# Fitting a minibinder to a RidA family protein

How do you grip a surface that is partly greasy and partly charged? This site on a bacterial RidA family protein offers small nonpolar residues on neighbouring helices, interspersed with aromatic rings, amides and charges. A binder has to cover the nonpolar patches without stripping water from polar groups and leaving them unpartnered.

Target sequence: MEHSMNTTKKPTDSILTPEGWTWQDEHAFVQGRVVPAGARTIYVAGQASVDPKGKVLHAGDMGAQIVQCFANLETVLAEAGATLANVVRVMYLTPHMKAFFAVEQVLNHYLLERNCYPTSVLLGVQTLADPDFMFEVEAIAVV

Starting minibinder, 63 residues: SEEEKKKIFSKLFKIAVEFAKEHGKPDSDIIILQVKFWNEYQNSGLSDDEIIKLLIEYLKENS

Predicted complex (target, then binder):
């Protein structure tokens, strides 16, 4: 008997949540992920808010840069037949931590709406490669 | 204050997400409009009701 396909399912069998740990729920990340043997690993370069030619988009606008960074990440993932739902690890980099937290809800919504449950780290850095980059995301996905 | 601004931003963000759903628009497009609106209006001094009304008009005009 065939099951109904549901491409939006949360991958709960791979998520590590220590008993009683809840603070991650507000911030769109999980405490750990287990990747099964034989999975194909996709390493994605850091994505910044640029068009396909590398021109900066949304200078001065943290929330719009966050959206653009994830759109660029999605574009790269699609080359491997993957989506944000396949992402198991991200690193977030910003020289503007206060601006990030002012609009953090943008990131959380974007991930949850797309069933993205990564492990993560958020780092404040002194600068990114272009002074107009306010946010950058590096990702690892599995299929 | 920054705490007060974050509360207002959260309210406007939720309205924008709901607008996207109600009008069948990609949430990414509407979120970009809302954050651009916020950059313009975050220091306006308008009441919550006034800024919400302006946001809805802005989304209708630009989406």
């Amino acid at each position: 008997m065939e099951h109904s396909m549901n491409t939006t399912k949360k991958p709960t069998d791979s998520i590590l949540t220590p008993e009683g740990w809840t603070w991650q729920d507000e911030h769109a990340f999980v405490q750990g992920r287990v990747v099964p043997a034989g999975a194909r690993t996709i390493y994605v370069a850091g994505q910044a808010s640029v068009d396909p030619k590398g021109k900066v988009l949304h200078a001065g606008d943290m929330g719009a840069q966050i959206v653009q960074c994830f759109a660029n990440l999605e574009t790269v993932l699609a080359e491997a037949g993957a989506t944000l739902a396949n992402v198991v690890r991200v690193m977030y980099l910003t020289p503007h931590m206060k601006a990030f937290f002012a609009v953090e809800q943008v990131l959380n919504h974007y991930l949850l709406e797309r069933n993205c449950y990564p492990t993560s780290v958020l780092l404040g850095v002194q600068t990114l490669a272009d002074p107009d980059f306010m946010f950058e995301v590096e990702a690892i996905a599995v299929v | 204050s920054e705490e007060e601004k974050k509360k207002i931003f959260s309210k406007l963000f939720k309205i924008a997400v709901e607008f996207a759903k109600e009008h069948g628009k990609p949430d990414s497009d509407i979120i970009i409009l809302q954050v651009k609106f916020w950059n313009e209006y975050q220091n306006s001094g308008l009441s919550d009701d006034e800024i919400i009304k302006l946001l809805i008009e802005y989304l209708k005009e630009n989406s």

Nothing here has been measured: every structure and every effect on binding is a model's prediction.

On the starting binder's first helix, Phe9, Phe13 and Val17 lie along the target stretch from Val103 to His109, while Lys6 and Ser10 hydrogen bond to the target's Phe101 backbone and Gln105, respectively. On the second helix, Ile31, Ile32 and Val35 cover target Gly63, Ala64, Val67, Val106 and His109. Flanking them, binder Asp27 pairs with target His109 and Arg114, and binder Asn39 with target Asp61. Each round edits the best design so far.

## Round 1: p.Phe13Lys

In the presence of p.Phe13Lys, predicted binding to the target appears diminished. The first-helix ring rests against target Gln105, Val106 and His109, whereas lysine only grazes His109. The binder shifts, and although its Lys6 finds target Glu26, its Phe9 leaves target Val103 and Val106. A flexible, charged chain seems a poor substitute for a broad ring, and Phe13 stays.

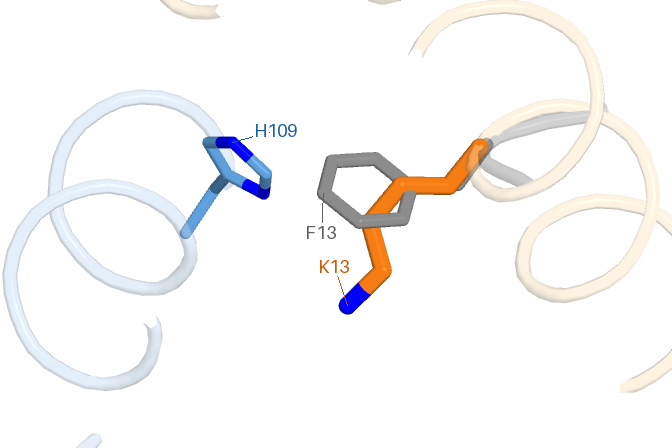
The p.Phe13Lys edit near target His109, with the old binder laid onto the new pose, the old side chain gray, the new one orange and the target blue. Only one of the repeated predictions is pictured each time, with dashes for its possible hydrogen bonds; the text follows the consensus of the predictions, so the two can differ.

## Round 2: p.Ser47Pro

If the binder undergoes p.Ser47Pro, its complex is expected to form about as readily as before. Neither residue makes lasting contact with the target from this loop. Proline's rigid backbone appears tolerated, but the edit is not kept.

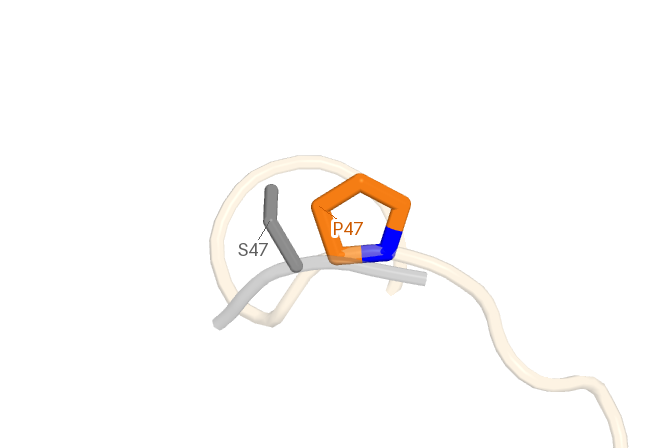
The p.Ser47Pro edit, with no target residue close enough to draw.

## Round 3: p.Phe9Asn

The p.Phe9Asn variant's affinity is estimated to be far lower than that of the best design so far. Phenylalanine covers target Val103 and Val106, while asparagine merely brushes Ala102 and Gln105. The likely cost is giving up nonpolar packing with no firm interaction at this position in return. A new salt bridge from binder Lys36 to target Asp61 does not compensate, and the edit is dropped.

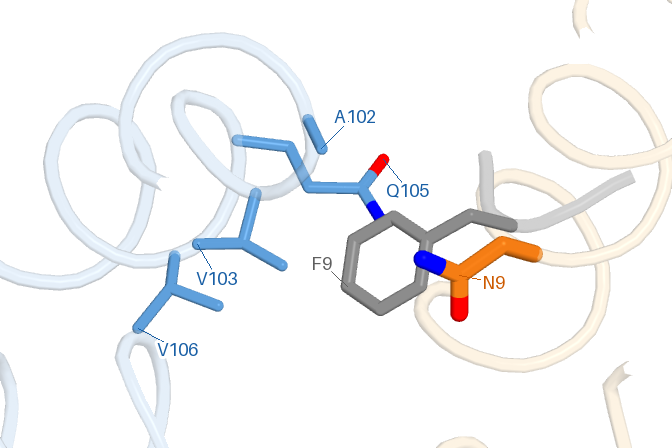
The p.Phe9Asn edit beside target Ala102, Val103, Gln105 and Val106.

## Round 4: p.Ile31Met

Assuming the binder acquires p.Ile31Met, the complex is predicted to be less stable. On the second helix, methionine keeps isoleucine's contacts with target Val106 and His109 and adds Val67 and Tyr110. The contacts alone do not explain the decline, though holding a more flexible chain still may carry a cost. Ile31 stays.

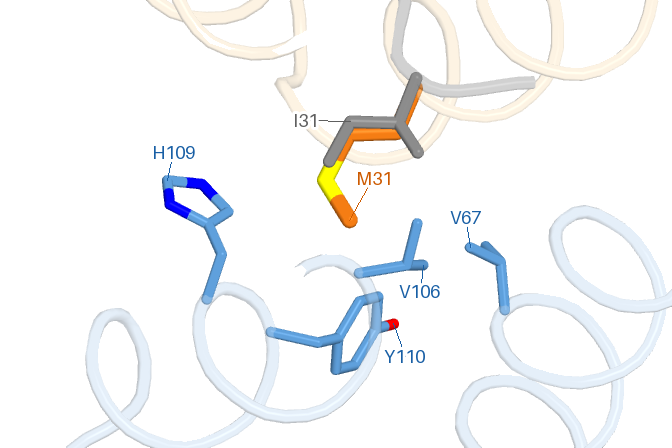
The p.Ile31Met edit among target Val67, Val106, His109 and Tyr110.

## Round 5: p.Val17Ile

So, p.Val17Ile versus the best design so far: the variant is predicted to bind tighter. Both side chains lean on target His109 from the first helix, and binder Ile31 now also reaches target Val67. The extra carbon may make for a snugger fit while preserving valine's branched, nonpolar character. This edit is carried forward.

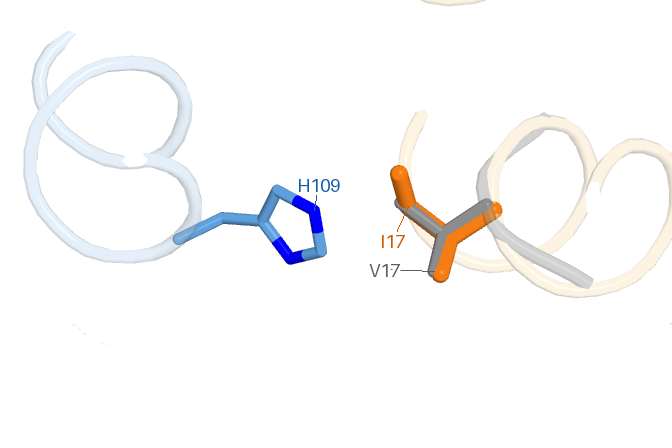
The p.Val17Ile edit next to target His109.

## Round 6: p.Ser28Trp

Let's talk about p.Ser28Trp. It is predicted to hurt binding badly. The small serine on the second helix sits just within reach of target Val67, Tyr110 and Arg114. With tryptophan, the binder cannot be placed reliably, possibly because the bulky ring has no room. The edit is discarded.

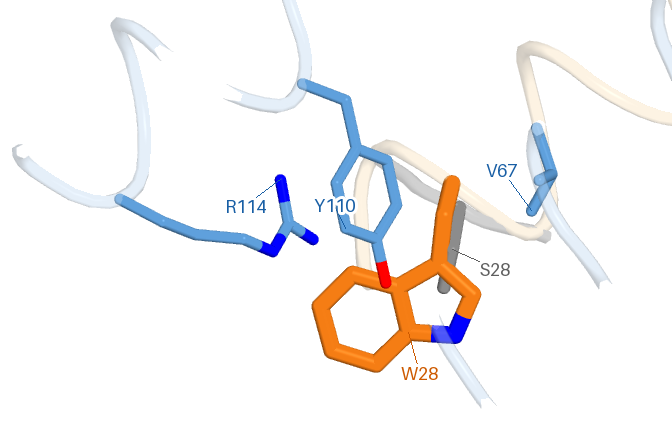
The p.Ser28Trp variant laid onto the earlier pose, with target Val67, Tyr110 and Arg114.

## Round 7: p.Asp27Arg

With p.Asp27Arg present, modelled binding appears sharply diminished. Aspartate, early in the second helix, hydrogen bonds to target His109 and forms a salt bridge with Arg114. The variant has no dependable pose, plausibly because arginine puts one positive charge opposite another. Asp27 stays.

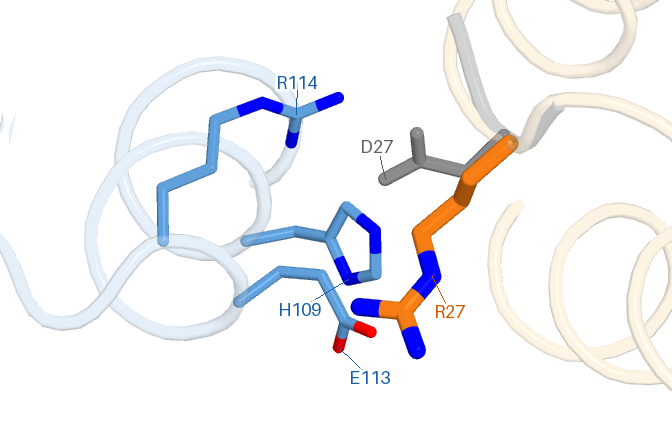
The p.Asp27Arg variant laid onto the earlier pose, with target His109, Glu113 and Arg114.

## Round 8: p.Leu55Phe

If the binder takes on p.Leu55Phe, the complex is expected to form less readily. Neither residue steadily touches the target from the third helix, yet binder Ile31 loses target Val67, and binder Asn39 loses its hydrogen bond to target Asp61. The larger ring may disturb the second helix from within the binder. Leu55 is retained.

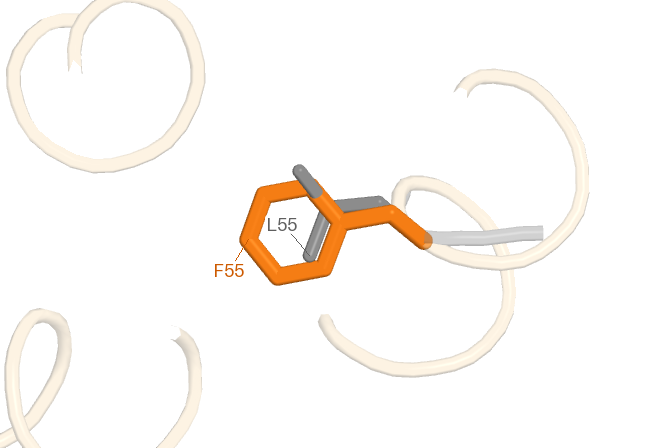
The p.Leu55Phe edit, with no target residue near enough to show.

## Round 9: p.Val35Asn

The p.Val35Asn variant's computed affinity is far below that of the best design so far. Valine on the second helix fits against target Gly63 and Ala64, whose small size allows a close approach. Asparagine leaves the binder without a convincing placement, perhaps because its amide would shed water and find no partner there. The edit is dropped.

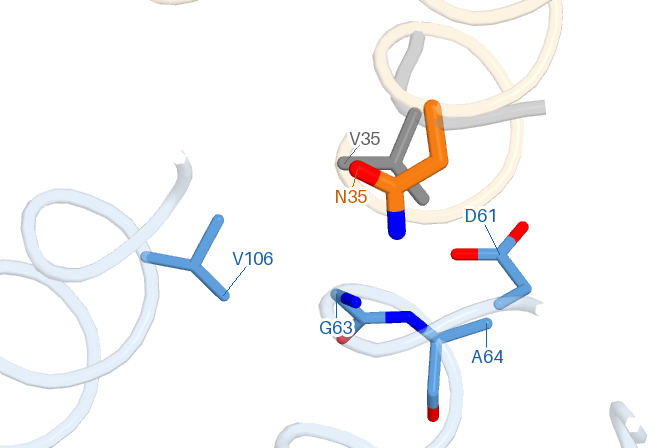
The p.Val35Asn variant laid onto the earlier pose, with target Asp61, Gly63, Ala64 and Val106.

## Round 10: p.Lys14Glu

Assuming the binder acquires p.Lys14Glu, the modelled complex is about as stable as before. Either side chain only skims target Gln105 from the first helix, which probably explains why reversing the charge matters so little. Lys14 stays.

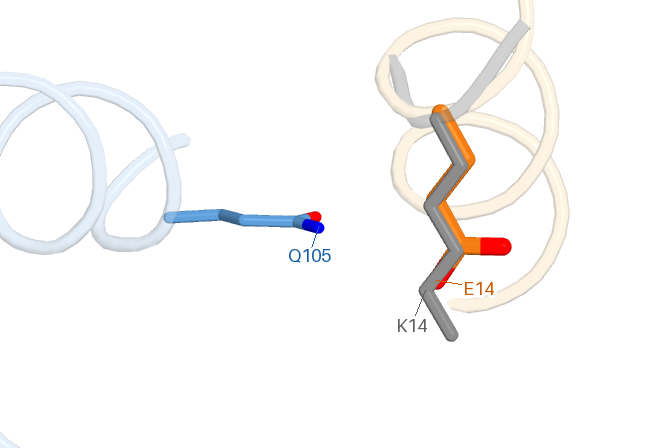
The p.Lys14Glu edit near target Gln105.

## Round 11: p.Lys36Leu

So, p.Lys36Leu against the best design so far: the variant is predicted to bind much more weakly. This second-helix lysine makes only glancing contact with target His58 and Asp61, yet with leucine the pose becomes uncertain. Charges attract beyond touching distance, so the pull toward Asp61 may matter more than the contacts suggest. Lys36 is retained.

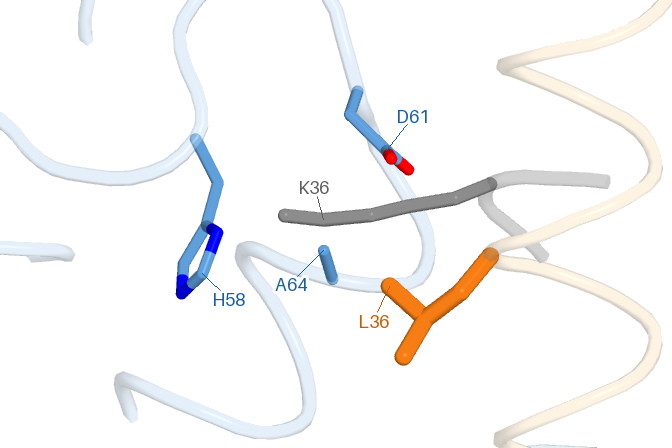
The p.Lys36Leu edit beside target His58, Asp61 and Ala64.

## Round 12: p.Ile17Lys

Let's talk about p.Ile17Lys. It leaves predicted binding about the same. Isoleucine rests on target His109, whereas lysine lies against Glu113 and forms a salt bridge with it. The binder shifts, giving its Phe9 and Phe13 new contacts, while Phe9 leaves target Val103 and binder Lys6 and Ser10 lose their hydrogen bonds. Gains and losses seem to cancel, and Ile17 stays.

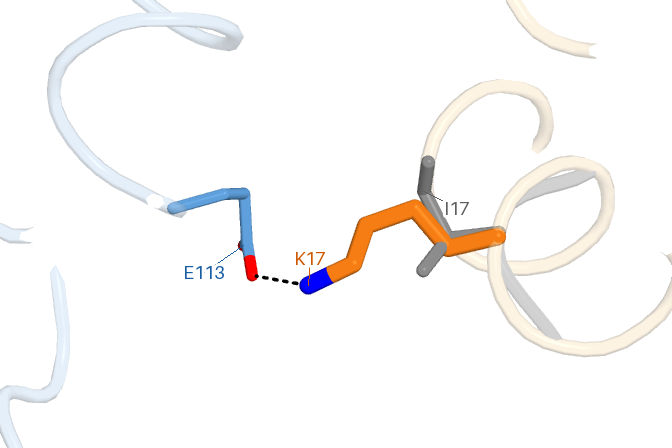
The p.Ile17Lys edit by target Glu113, with the old binder laid onto the new pose.

## Round 13: p.Phe13Leu

In the presence of p.Phe13Leu, computed binding appears greatly diminished. Leucine still meets target Gln105 and Val106 but misses His109. Binder Lys36 gains a salt bridge to target Asp61, while binder Lys6 and Val35 lose target Phe101 and Ala64, respectively. Together with the lysine result, this suggests that the ring's reach and flat face matter beyond simple greasiness. Phe13 stays.

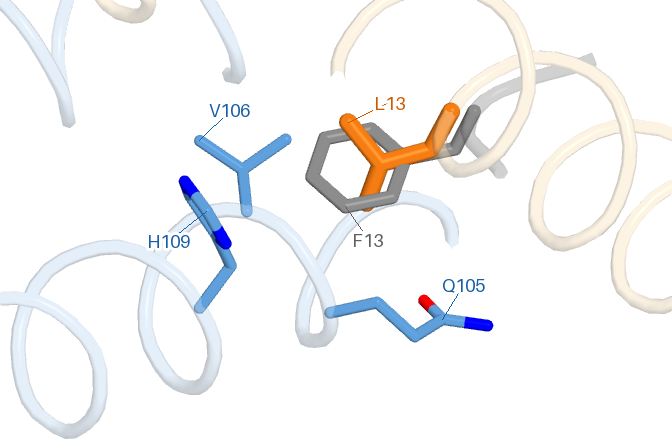
The p.Phe13Leu edit against target Gln105, Val106 and His109.

## Round 14: p.Phe9Asp

If the binder undergoes p.Phe9Asp, its complex is predicted to form more readily. Packing against target Val103 and Val106 gives way to a hydrogen bond with Gln105, and the binder shifts. Its Ser10 switches from target Gln105 to His109, its Phe13 trades target Gln105 for Tyr110 and Glu113, and its Lys6 releases the target backbone.

The similarly sized asparagine brings neither this hydrogen bond nor this shift in round 3, albeit in a binder that still has Val17. The gain may therefore come from the whole rearrangement rather than polarity alone. The edit is carried forward.

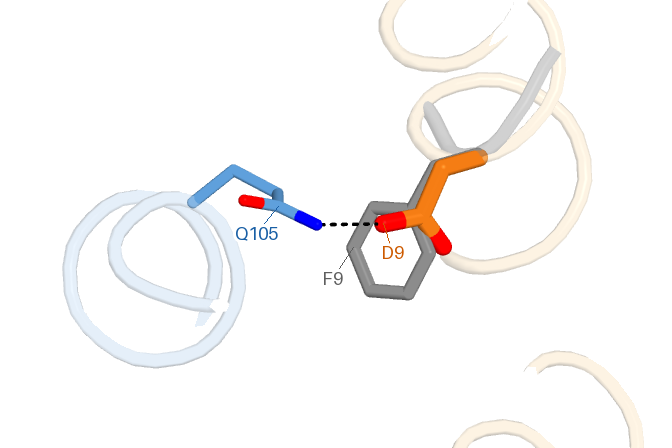
The p.Phe9Asp edit by target Gln105, with the old binder laid onto the new pose.

## Round 15: p.Asp27Ile

The p.Asp27Ile variant's affinity is estimated to be far lower than that of the best design so far. Isoleucine cannot replace the salt bridge to target Arg114, and no trustworthy pose emerges. Since nonpolar and positive replacements both fare badly, the negative charge itself probably matters. Asp27 stays.

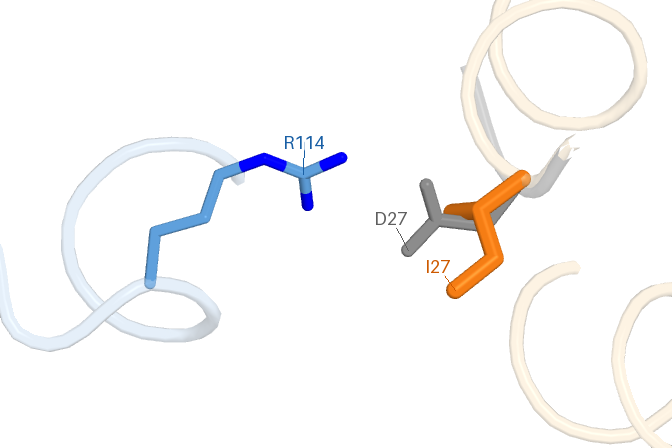
The p.Asp27Ile variant laid onto the earlier pose, with target Arg114.

## Round 16: p.Ser47Pro

Assuming the updated binder acquires p.Ser47Pro, the complex is expected to be about as stable as before. The loop position still makes no persistent target contact with either residue, and the edit is set aside.

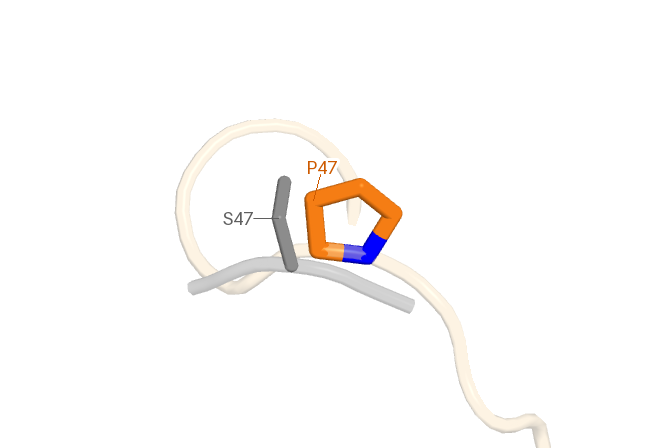
The p.Ser47Pro edit, with no target residue in drawing range.

## Round 17: p.Ser28Pro

So, p.Ser28Pro versus the best design so far: predicted binding is far weaker. Serine now rests against target Tyr110, and proline adds Val67. The binder shifts and gains other contacts, but its Ser10 loses target His109 and its Phe13 loses target Tyr110 and Glu113. Proline may distort the helix or, like tryptophan, fit poorly in this close space. The edit is discarded.

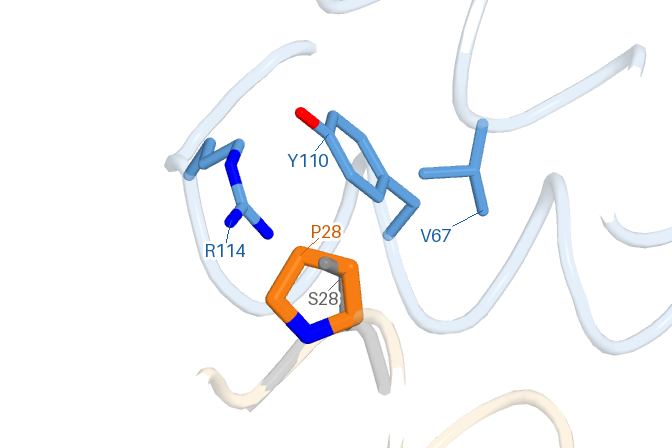
The p.Ser28Pro edit near target Val67, Tyr110 and Arg114, with the old binder laid onto the new pose.

## What this target wants

The best design overall is p.Phe9Asp/p.Val17Ile, which has a confidently modelled interface and is predicted to bind better than the start.

Final sequence: SEEEKKKIDSKLFKIAIEFAKEHGKPDSDIIILQVKFWNEYQNSGLSDDEIIKLLIEYLKENS

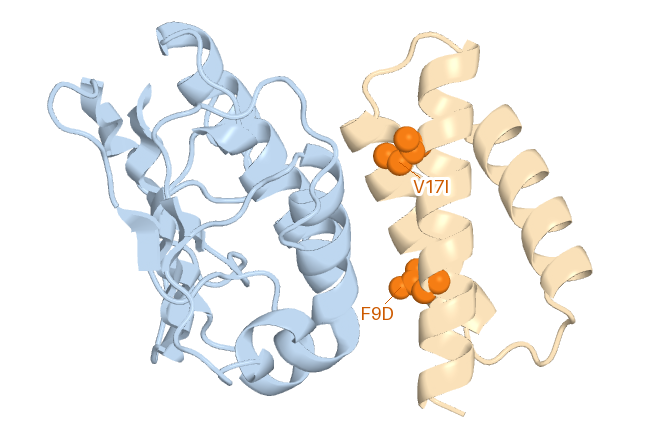
The whole final complex, with the target pale blue, the binder pale orange and the p.Phe9Asp/p.Val17Ile side chains as orange spheres.

On the binder's second helix, the predictions favor a branched, nonpolar centre: Ile31 against target Val67 and Tyr110, Ile32 (never edited) against His58, Val67 and Gln68, and Val35 against Gly63 and Val106. Complementary polar groups flank it, with binder Asp27 facing target Arg114, and binder Lys36 and Asn39 facing target Asp61. A small serine suits binder position 28, beside target Tyr110.

On the first helix, they favor an aromatic Phe13 across target His109, Tyr110 and Glu113, with binder Asp9 and Ser10 hydrogen bonding to target Gln105 and His109. At binder position 17, isoleucine is preferred to valine, and lysine does about as well as isoleucine in the design where it is tried.

The predictions argue against removing the binder's charges at 27 and 36, replacing the ring at 13, or introducing asparagine at 9 or 35, tryptophan or proline at 28, methionine at 31 or phenylalanine at 55. They favor matching shape and charge across both helices over simply adding contacts.